Side-chain choices for a nanobody against a DUF493 protein

The site on this DUF493 domain-containing protein from Flavobacteriales mixes greasy side chains with charged groups and exposed backbone. A binder has to cover the former without stripping water from polar atoms it cannot pair. Every structure and binding effect below was computed, not measured.

Target sequence: MADIVETNHNNPEEFYKSLKEKLESQHNFPEEYLFKFIVPGDSEKITEILRVFDGLKYTLSNRESSKGKYTSVSLQCFVMDADQVIDIYQKVAKIENVMML

Starting nanobody: QVQLQESGGGLVQAGGSLRLSCTTSGRTSSILVTSWFRQAPGEEREFVGAISWLKIVTYYADSVKGRFTISRDNAKNTFYLQMNSLKTEDTAVYYCAAAVNLPHLDLPEDYDYWGQGTQVTVSS

Modelled complex:
Amino acid sequence: MADIVETNHNNPEEFYKSLKEKLESQHNFPEEYLFKFIVPGDSEKITEILRVFDGLKYTLSNRESSKGKYTSVSLQCFVMDADQVIDIYQKVAKIENVMML
Amino acid sequence: QVQLQESGGGLVQAGGSLRLSCTTSGRTSSILVTSWFRQAPGEEREFVGAISWLKIVTYYADSVKGRFTISRDNAKNTFYLQMNSLKTEDTAVYYCAAAVNLPHLDLPEDYDYWGQGTQVTVSS
Repeated sequence: MADIVETNHNNPEEFYKSLKEKLESQHNFPEEYLFKFIVPGDSEKITEILRVFDGLKYTLSNRESSKGKYTSVSLQCFVMDADQVIDIYQKVAKIENVMML
Repeated sequence: QVQLQESGGGLVQAGGSLRLSCTTSGRTSSILVTSWFRQAPGEEREFVGAISWLKIVTYYADSVKGRFTISRDNAKNTFYLQMNSLKTEDTAVYYCAAAVNLPHLDLPEDYDYWGQGTQVTVSS
């Protein structure tokens, strides 16, 4: 399988550094931040995501597709800075088959 | 506004391969998810697969899993559908779509922008 352009030239550290700069330019932390995920229609993935948010106050909403194959998850959470957002993303990224938006 | 344009469709023999491209332009920084759909005559649009940008994750419909691969070239604002081991039932018009709001992946109604479509015909 040939990939036309691979993001491997921008290693994970550079990716998160670039994301941090974007977050800092677009937000005035501390603020309410909306985390958006898409998961397979498996409730275990939602539980795994929520475990990342243990100890944080958040508002959860989720919406299953009409066919039940995918679930869209929104978590609104007060965050102190871009580093906190990045830390949450890095932890969720370890969960298999979670699309982070 | 986001604009999408497919290319790369055509006629191919069963078992063959074809790569489709979708070029995005406009306010592309607002895109959350891009996806491929296909539509055979007399049928509704069918989800093929999706790709995100924040951390590359792909999802595929069961009918194409293992045969089709979606990839993205951020420098060119383009994403691709590589189709291998093509079957006659893959014959359809293929559309790329983009969502700027959190979508249900397999529901065409949740996608905000669409390309014009490119025909793929797989002959036996």

Numbering is sequential along each chain, not an antibody scheme. Residues are the nanobody's unless marked as the target's, and "the template" means the best design so far.

1. Lys55 to Tyr came with His104 to Thr. Lys55, in CDR2, had touched target Ala93 and Met100; His104, in CDR3, had hydrogen-bonded to target Arg63's backbone. The predicted effect on affinity was strongly beneficial, making this the template. Tyr55 met target Thr7, Phe15 and Met100, Thr104 lost the hydrogen bond, and Asp110 gained a salt bridge to target Arg63. Aromatic burial plausibly helped, though neither replacement was isolated.

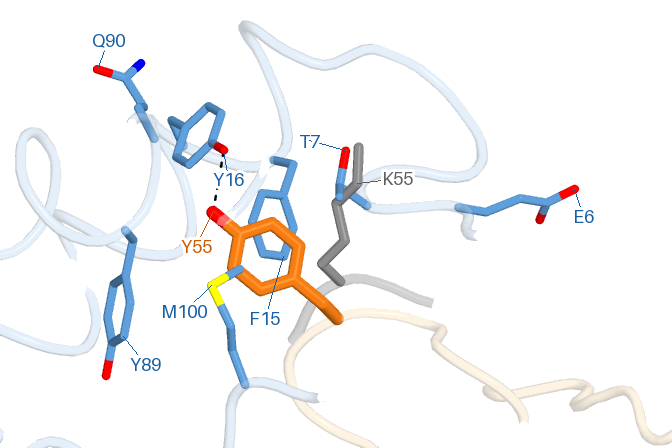
Lys55 (gray) to Tyr (orange), with target residues in blue, including Thr7, Phe15 and Met100. In every panel, a dashed line is a polar contact in that particular model; some don't hold up in repeat predictions, and the text doesn't count them.

2. This candidate combined Trp53 to Ala, Tyr55 to Phe and Ile56 to Gly. Trp53 lacked steady contacts, while Tyr55 lay against target Phe15 and Ile56 against target His9. It performed on par with the template in prediction and was not kept. Phe55 reached target Tyr89 and Gly56 grazed target Val5, suggesting that the removed bulk was dispensable.

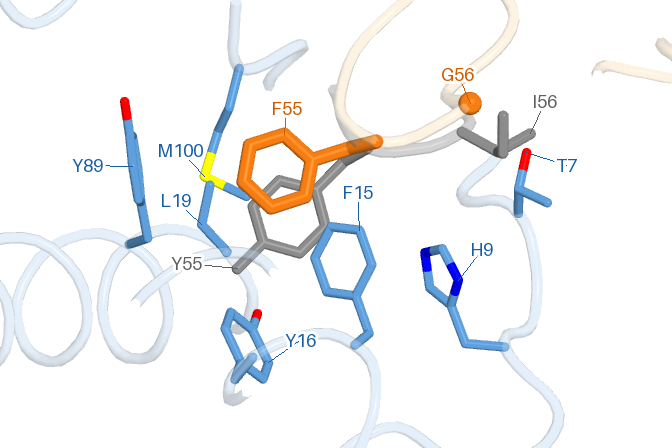
Tyr55 to Phe and Ile56 to Gly, near target His9, Phe15 and Tyr89.

3. Leu54 to Asp and Leu105 to Gln replaced leucines touching target Tyr89, Met100 and Leu101, and target Ile38, Tyr70 and Met99, respectively. Expected binding was far weaker than the template's. No reliable complex emerged, probably because polar groups suited these greasy patches poorly.

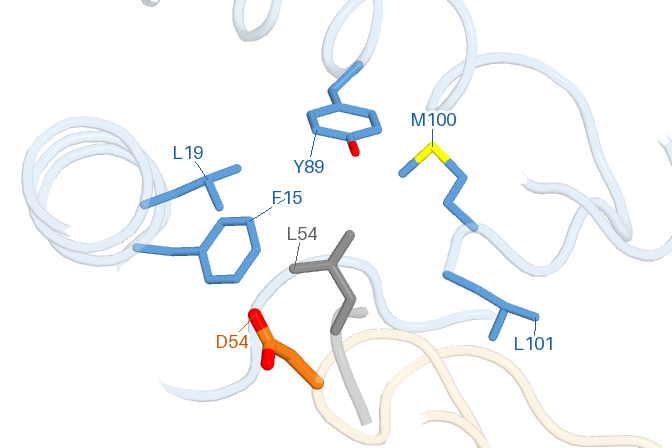
Leu54 to Asp, overlaid on the template's pose, near target Tyr89, Met100 and Leu101.

4. Tyr55 to Phe, alone, removed the hydroxyl from a ring touching target Thr7, Phe15 and Met100. The computed verdict was an equivalent binder, so the template stayed. Phe55 contacted target Phe15, Leu19, Tyr89, Met100 and Leu101, but Leu54 lost target Tyr89, so packing may merely have been redistributed.

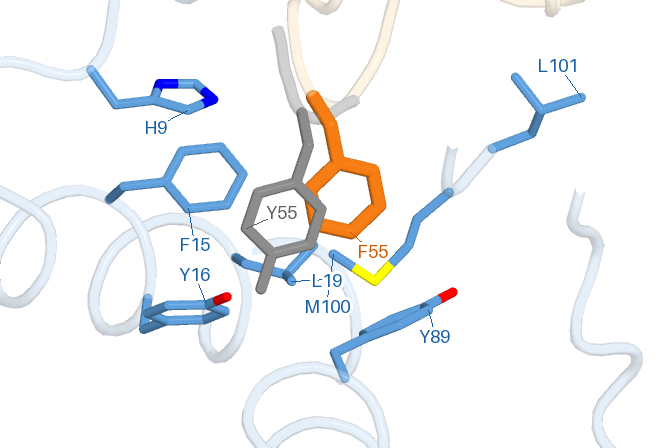
Tyr55 to Phe among target Phe15, Leu19, Tyr89 and Met100.

5. Val57 to Ile accompanied Thr58 to Ile. Val57 had rested on target Met99; Thr58 had no steady partner. Predicted binding worsened sharply. The candidate could not be placed confidently, leaving no contacts to explain why.

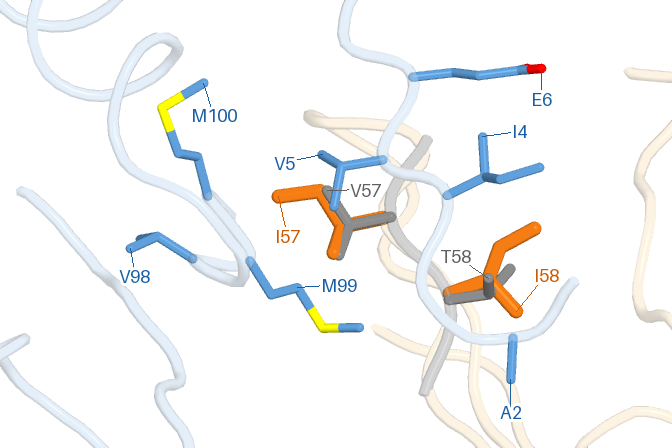
Val57 to Ile and Thr58 to Ile, overlaid on the template's pose, near target Val98, Met99 and Met100.

6. Leu32 to Tyr, Tyr59 to Ile and Asp110 to Ile came together. Leu32 had touched target Leu101, Tyr59 had hydrogen-bonded to the backbone of target Ile38 and Asn97, and Asp110 had paired with target Arg63. Modelled binding strength seemed far lower than the template's. No dependable pose resulted; losing several polar links at once may have been responsible.

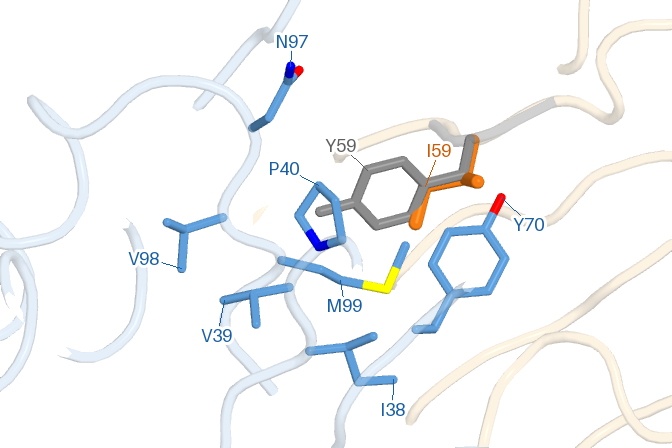
Tyr59 to Ile, overlaid on the template's pose, near target Ile38, Tyr70 and Asn97.

7. Next came Tyr59 to Val, Thr104 to Glu and Leu107 to Asn. Besides its hydrogen bonds, Tyr59 had covered target Pro40, Tyr70 and Met99; the other two had touched target Ser65. The predicted effect on affinity was severely detrimental. Without a trustworthy pose, blame could not be divided.

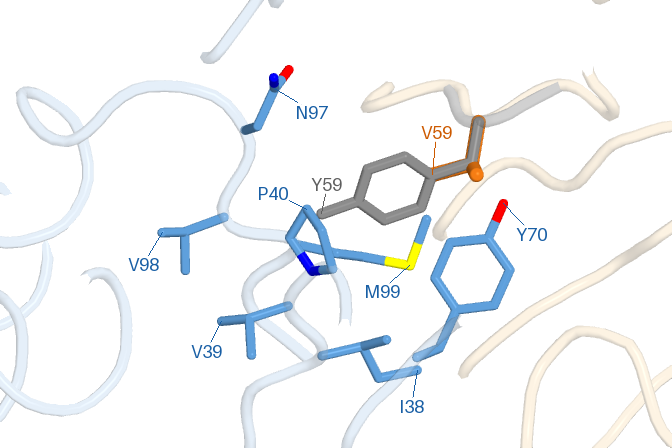
Tyr59 to Val, overlaid on the template's pose, near target Pro40, Tyr70 and Met99.

8. Leu54 to Ile and Val57 to Ala altered residues touching target Tyr89, Met100 and Leu101, and target Met99, respectively. In prediction, the candidate performed far worse than the template. Ile54 retained only target Leu101, Ala57 held nothing steadily, and Tyr59 lost its bond to target Ile38. Shape and reach apparently mattered beyond greasiness.

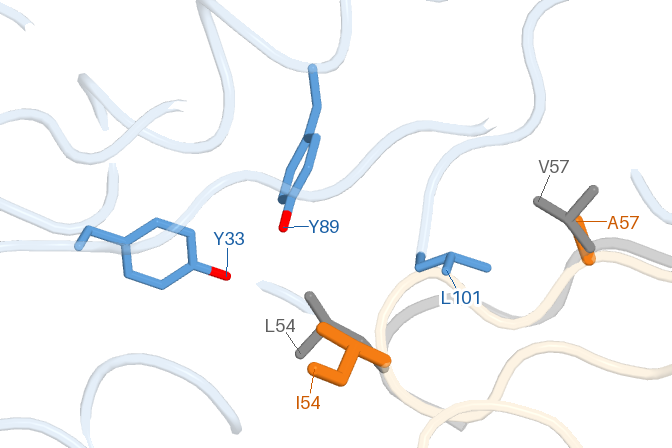
Leu54 to Ile and Val57 to Ala, with the template overlaid on the new pose, near target Tyr89 and Leu101.

9. Ile51 to Trp joined Leu105 to Phe. Ile51 had grazed target Met99, while Leu105 sat among target Ile38, Tyr70 and Met99. Expected binding was weaker than the template's. The pose shifted, Trp51 found no steady contact, and both Phe105 and Phe47 were off target Tyr70. Either larger ring may have disturbed the fit.

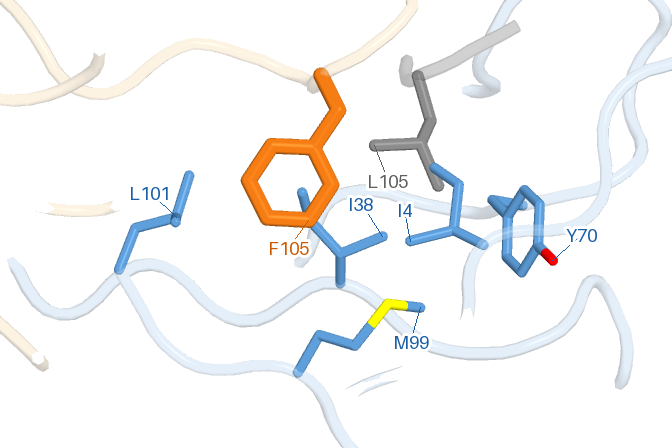
Leu105 to Phe beside target Ile38, Tyr70 and Met99.

10. Ile56 to His and Thr104 to Tyr changed residues touching target His9 and target Arg63 and Ser65, respectively. The computed verdict was a badly impaired binder. His56 met target Phe15 and Tyr104 hydrogen-bonded to target Arg63, but the nanobody shifted, costing Phe47, Val57 and Tyr59 contacts that presumably mattered more.

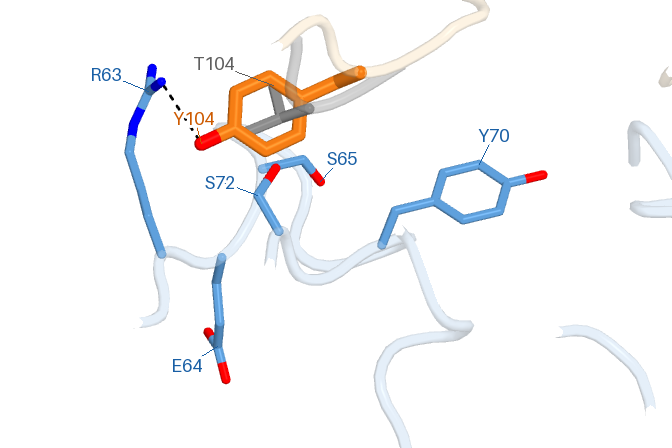
Thr104 to Tyr beside target Arg63, Glu64 and Ser65.

11. Ile56 to Asn and Tyr59 to Ile replaced the neighbor of target His9 and the hydrogen-bond partner of target Ile38 and Asn97. Predicted binding held, and the template stayed. Asn56 brushed target Thr7, while Ile59 lay against target Ile4, Tyr70 and Met99. Hydrophobic packing may have offset the lost bonds, so Ile59 alone was unlikely to explain candidate 6.

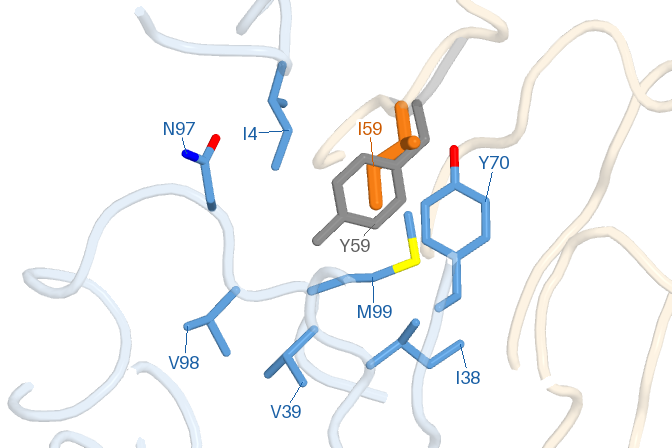
Tyr59 to Ile among target Ile4, Tyr70 and Met99.

12. Leu107 to Asp changed a CDR3 residue resting on target Ser65. Modelled binding strength seemed higher, and this candidate became the template. Asp107 kept that contact and hydrogen-bonded to both the backbone and side chain of target Ser66. A carboxylate likely suited this polar loop because it could accept bonds that leucine could not.

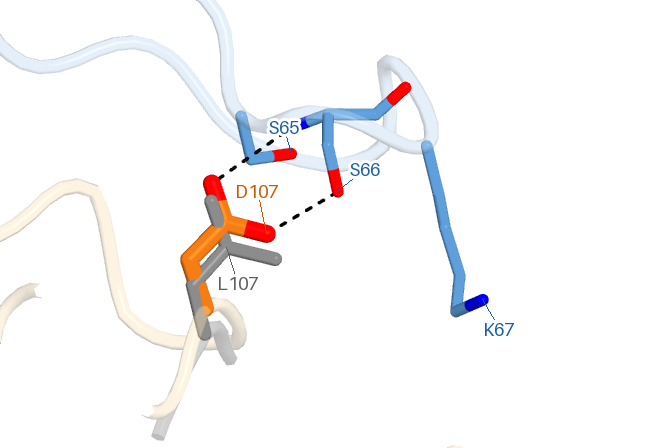
Leu107 to Asp beside target Ser65, Ser66 and Lys67.

13. Leu32 to Tyr, Tyr55 to Glu and Tyr59 to Ala followed. Leu32 had grazed target Lys36 and Leu101, Tyr55 had covered target Phe15 and Met100, and Tyr59 had bonded to the target's backbone. The predicted effect on affinity was heavily detrimental. In a shifted pose, Tyr32 hydrogen-bonded to target Lys36, Glu55 approached target Glu6, and Ala59 touched only target Ile4. Charge repulsion and lost packing were plausible causes.

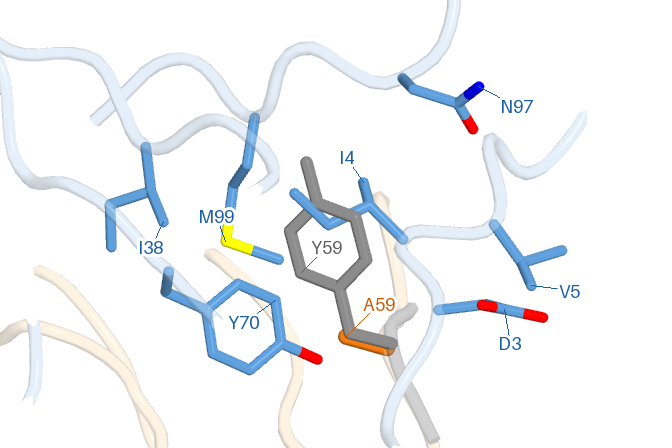
Tyr59 to Ala near target Ile4, Ile38, Tyr70 and Asn97.

14. Ser52 to Leu and Val57 to Leu enlarged two residues touching target Met99. The candidate was predicted to perform far worse than the template. It docked differently, with Leu52 on target Leu101 and Leu57 on target Glu6, perhaps because the original arrangement lacked room.

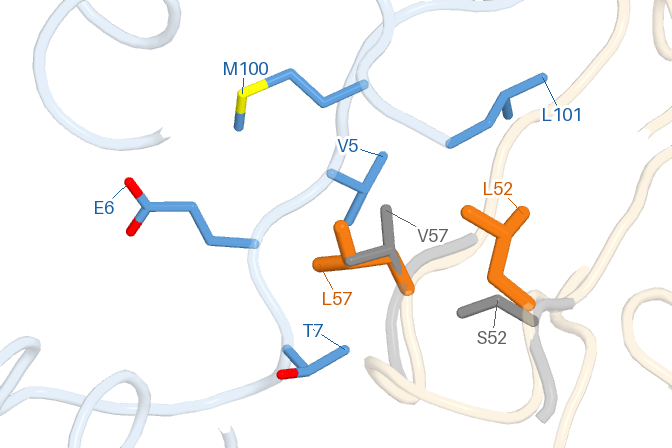
Ser52 to Leu and Val57 to Leu, with the template overlaid on the new pose, near target Glu6 and Leu101.

15. Leu54 to Arg came with Ile56 to Gly. Leu54 had contacted target Phe15, Tyr89, Met100 and Leu101; Ile56 had only brushed target Ile4. Expected binding was weaker than the template's. Arg54 kept target Phe15 and hydrogen-bonded to target Tyr89 but lost the rest. Since candidate 2 tolerated Gly56, arginine was the likelier cause.

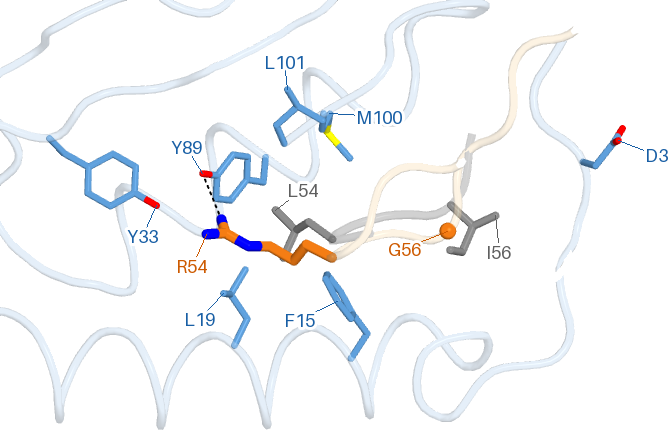
Leu54 to Arg and Ile56 to Gly, near target Phe15, Tyr89 and Met100.

16. Trp53 to Ala, Tyr55 to Phe and Val57 to Asp were combined. Trp53 lacked steady contacts, Tyr55 touched target Phe15 and Met100, and Val57 touched target Met99. The computed verdict was an improved binder, and all three were kept. Ala53 stayed unengaged, while Phe55 added target Leu19, Tyr89 and Leu101. Asp57 retained target Met99 and, like Ser52, hydrogen-bonded to target Met100's backbone. The other replacements had appeared in a neutral candidate, which pointed to Asp57 without isolating it.

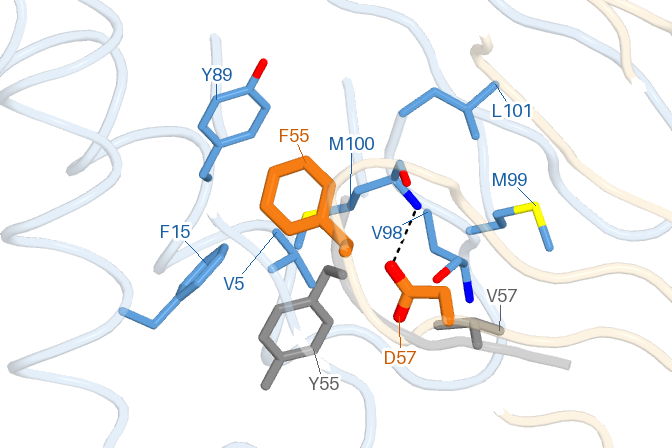
Tyr55 to Phe and Val57 to Asp, near target Phe15, Tyr89, Met99 and Met100.

Candidate 16 was best overall, with far better predicted binding than the start and a confidently modelled interface. It carried Ala53, Phe55, Asp57, Thr104 and Asp107.

Final sequence: QVQLQESGGGLVQAGGSLRLSCTTSGRTSSILVTSWFRQAPGEEREFVGAISALFIDTYYADSVKGRFTISRDNAKNTFYLQMNSLKTEDTAVYYCAAAVNLPTLDDPEDYDYWGQGTQVTVSS

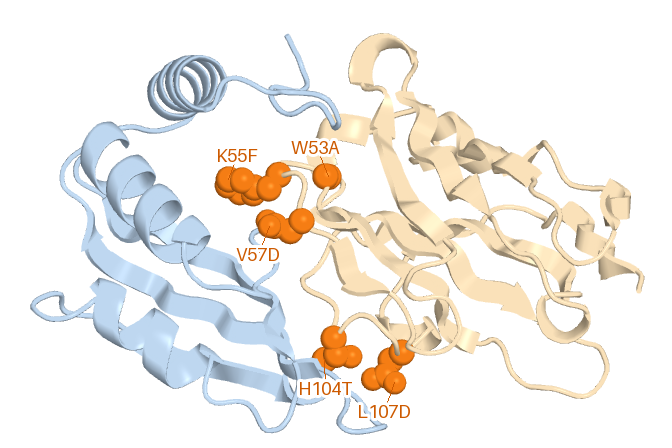
The final complex, with the target pale blue, the nanobody pale orange and side chains differing from the start as orange spheres.

The predictions favored a binder with an aromatic ring at 55, against target Phe15 and Met100, and leucine beside it at 54. Leu105 and Tyr59 covered target Ile38, Tyr70 and Met99, although isoleucine at 59 was tolerated in one combination. Around these greasy contacts, the preferred design placed aspartates with definite partners: Asp57 at target Met100's backbone, Asp107 at target Ser66 and Asp110 at target Arg63. Threonine served at 104, while 53 and 56 seemed permissive.

The predictions disfavored charge or beta-branching at 54, glutamate at 55, glutamate or tyrosine at 104, glutamine or phenylalanine at 105, small residues at 59, and extra hydrophobic bulk at 52 or 57. Each of those warnings came from combined replacements, so none was established individually.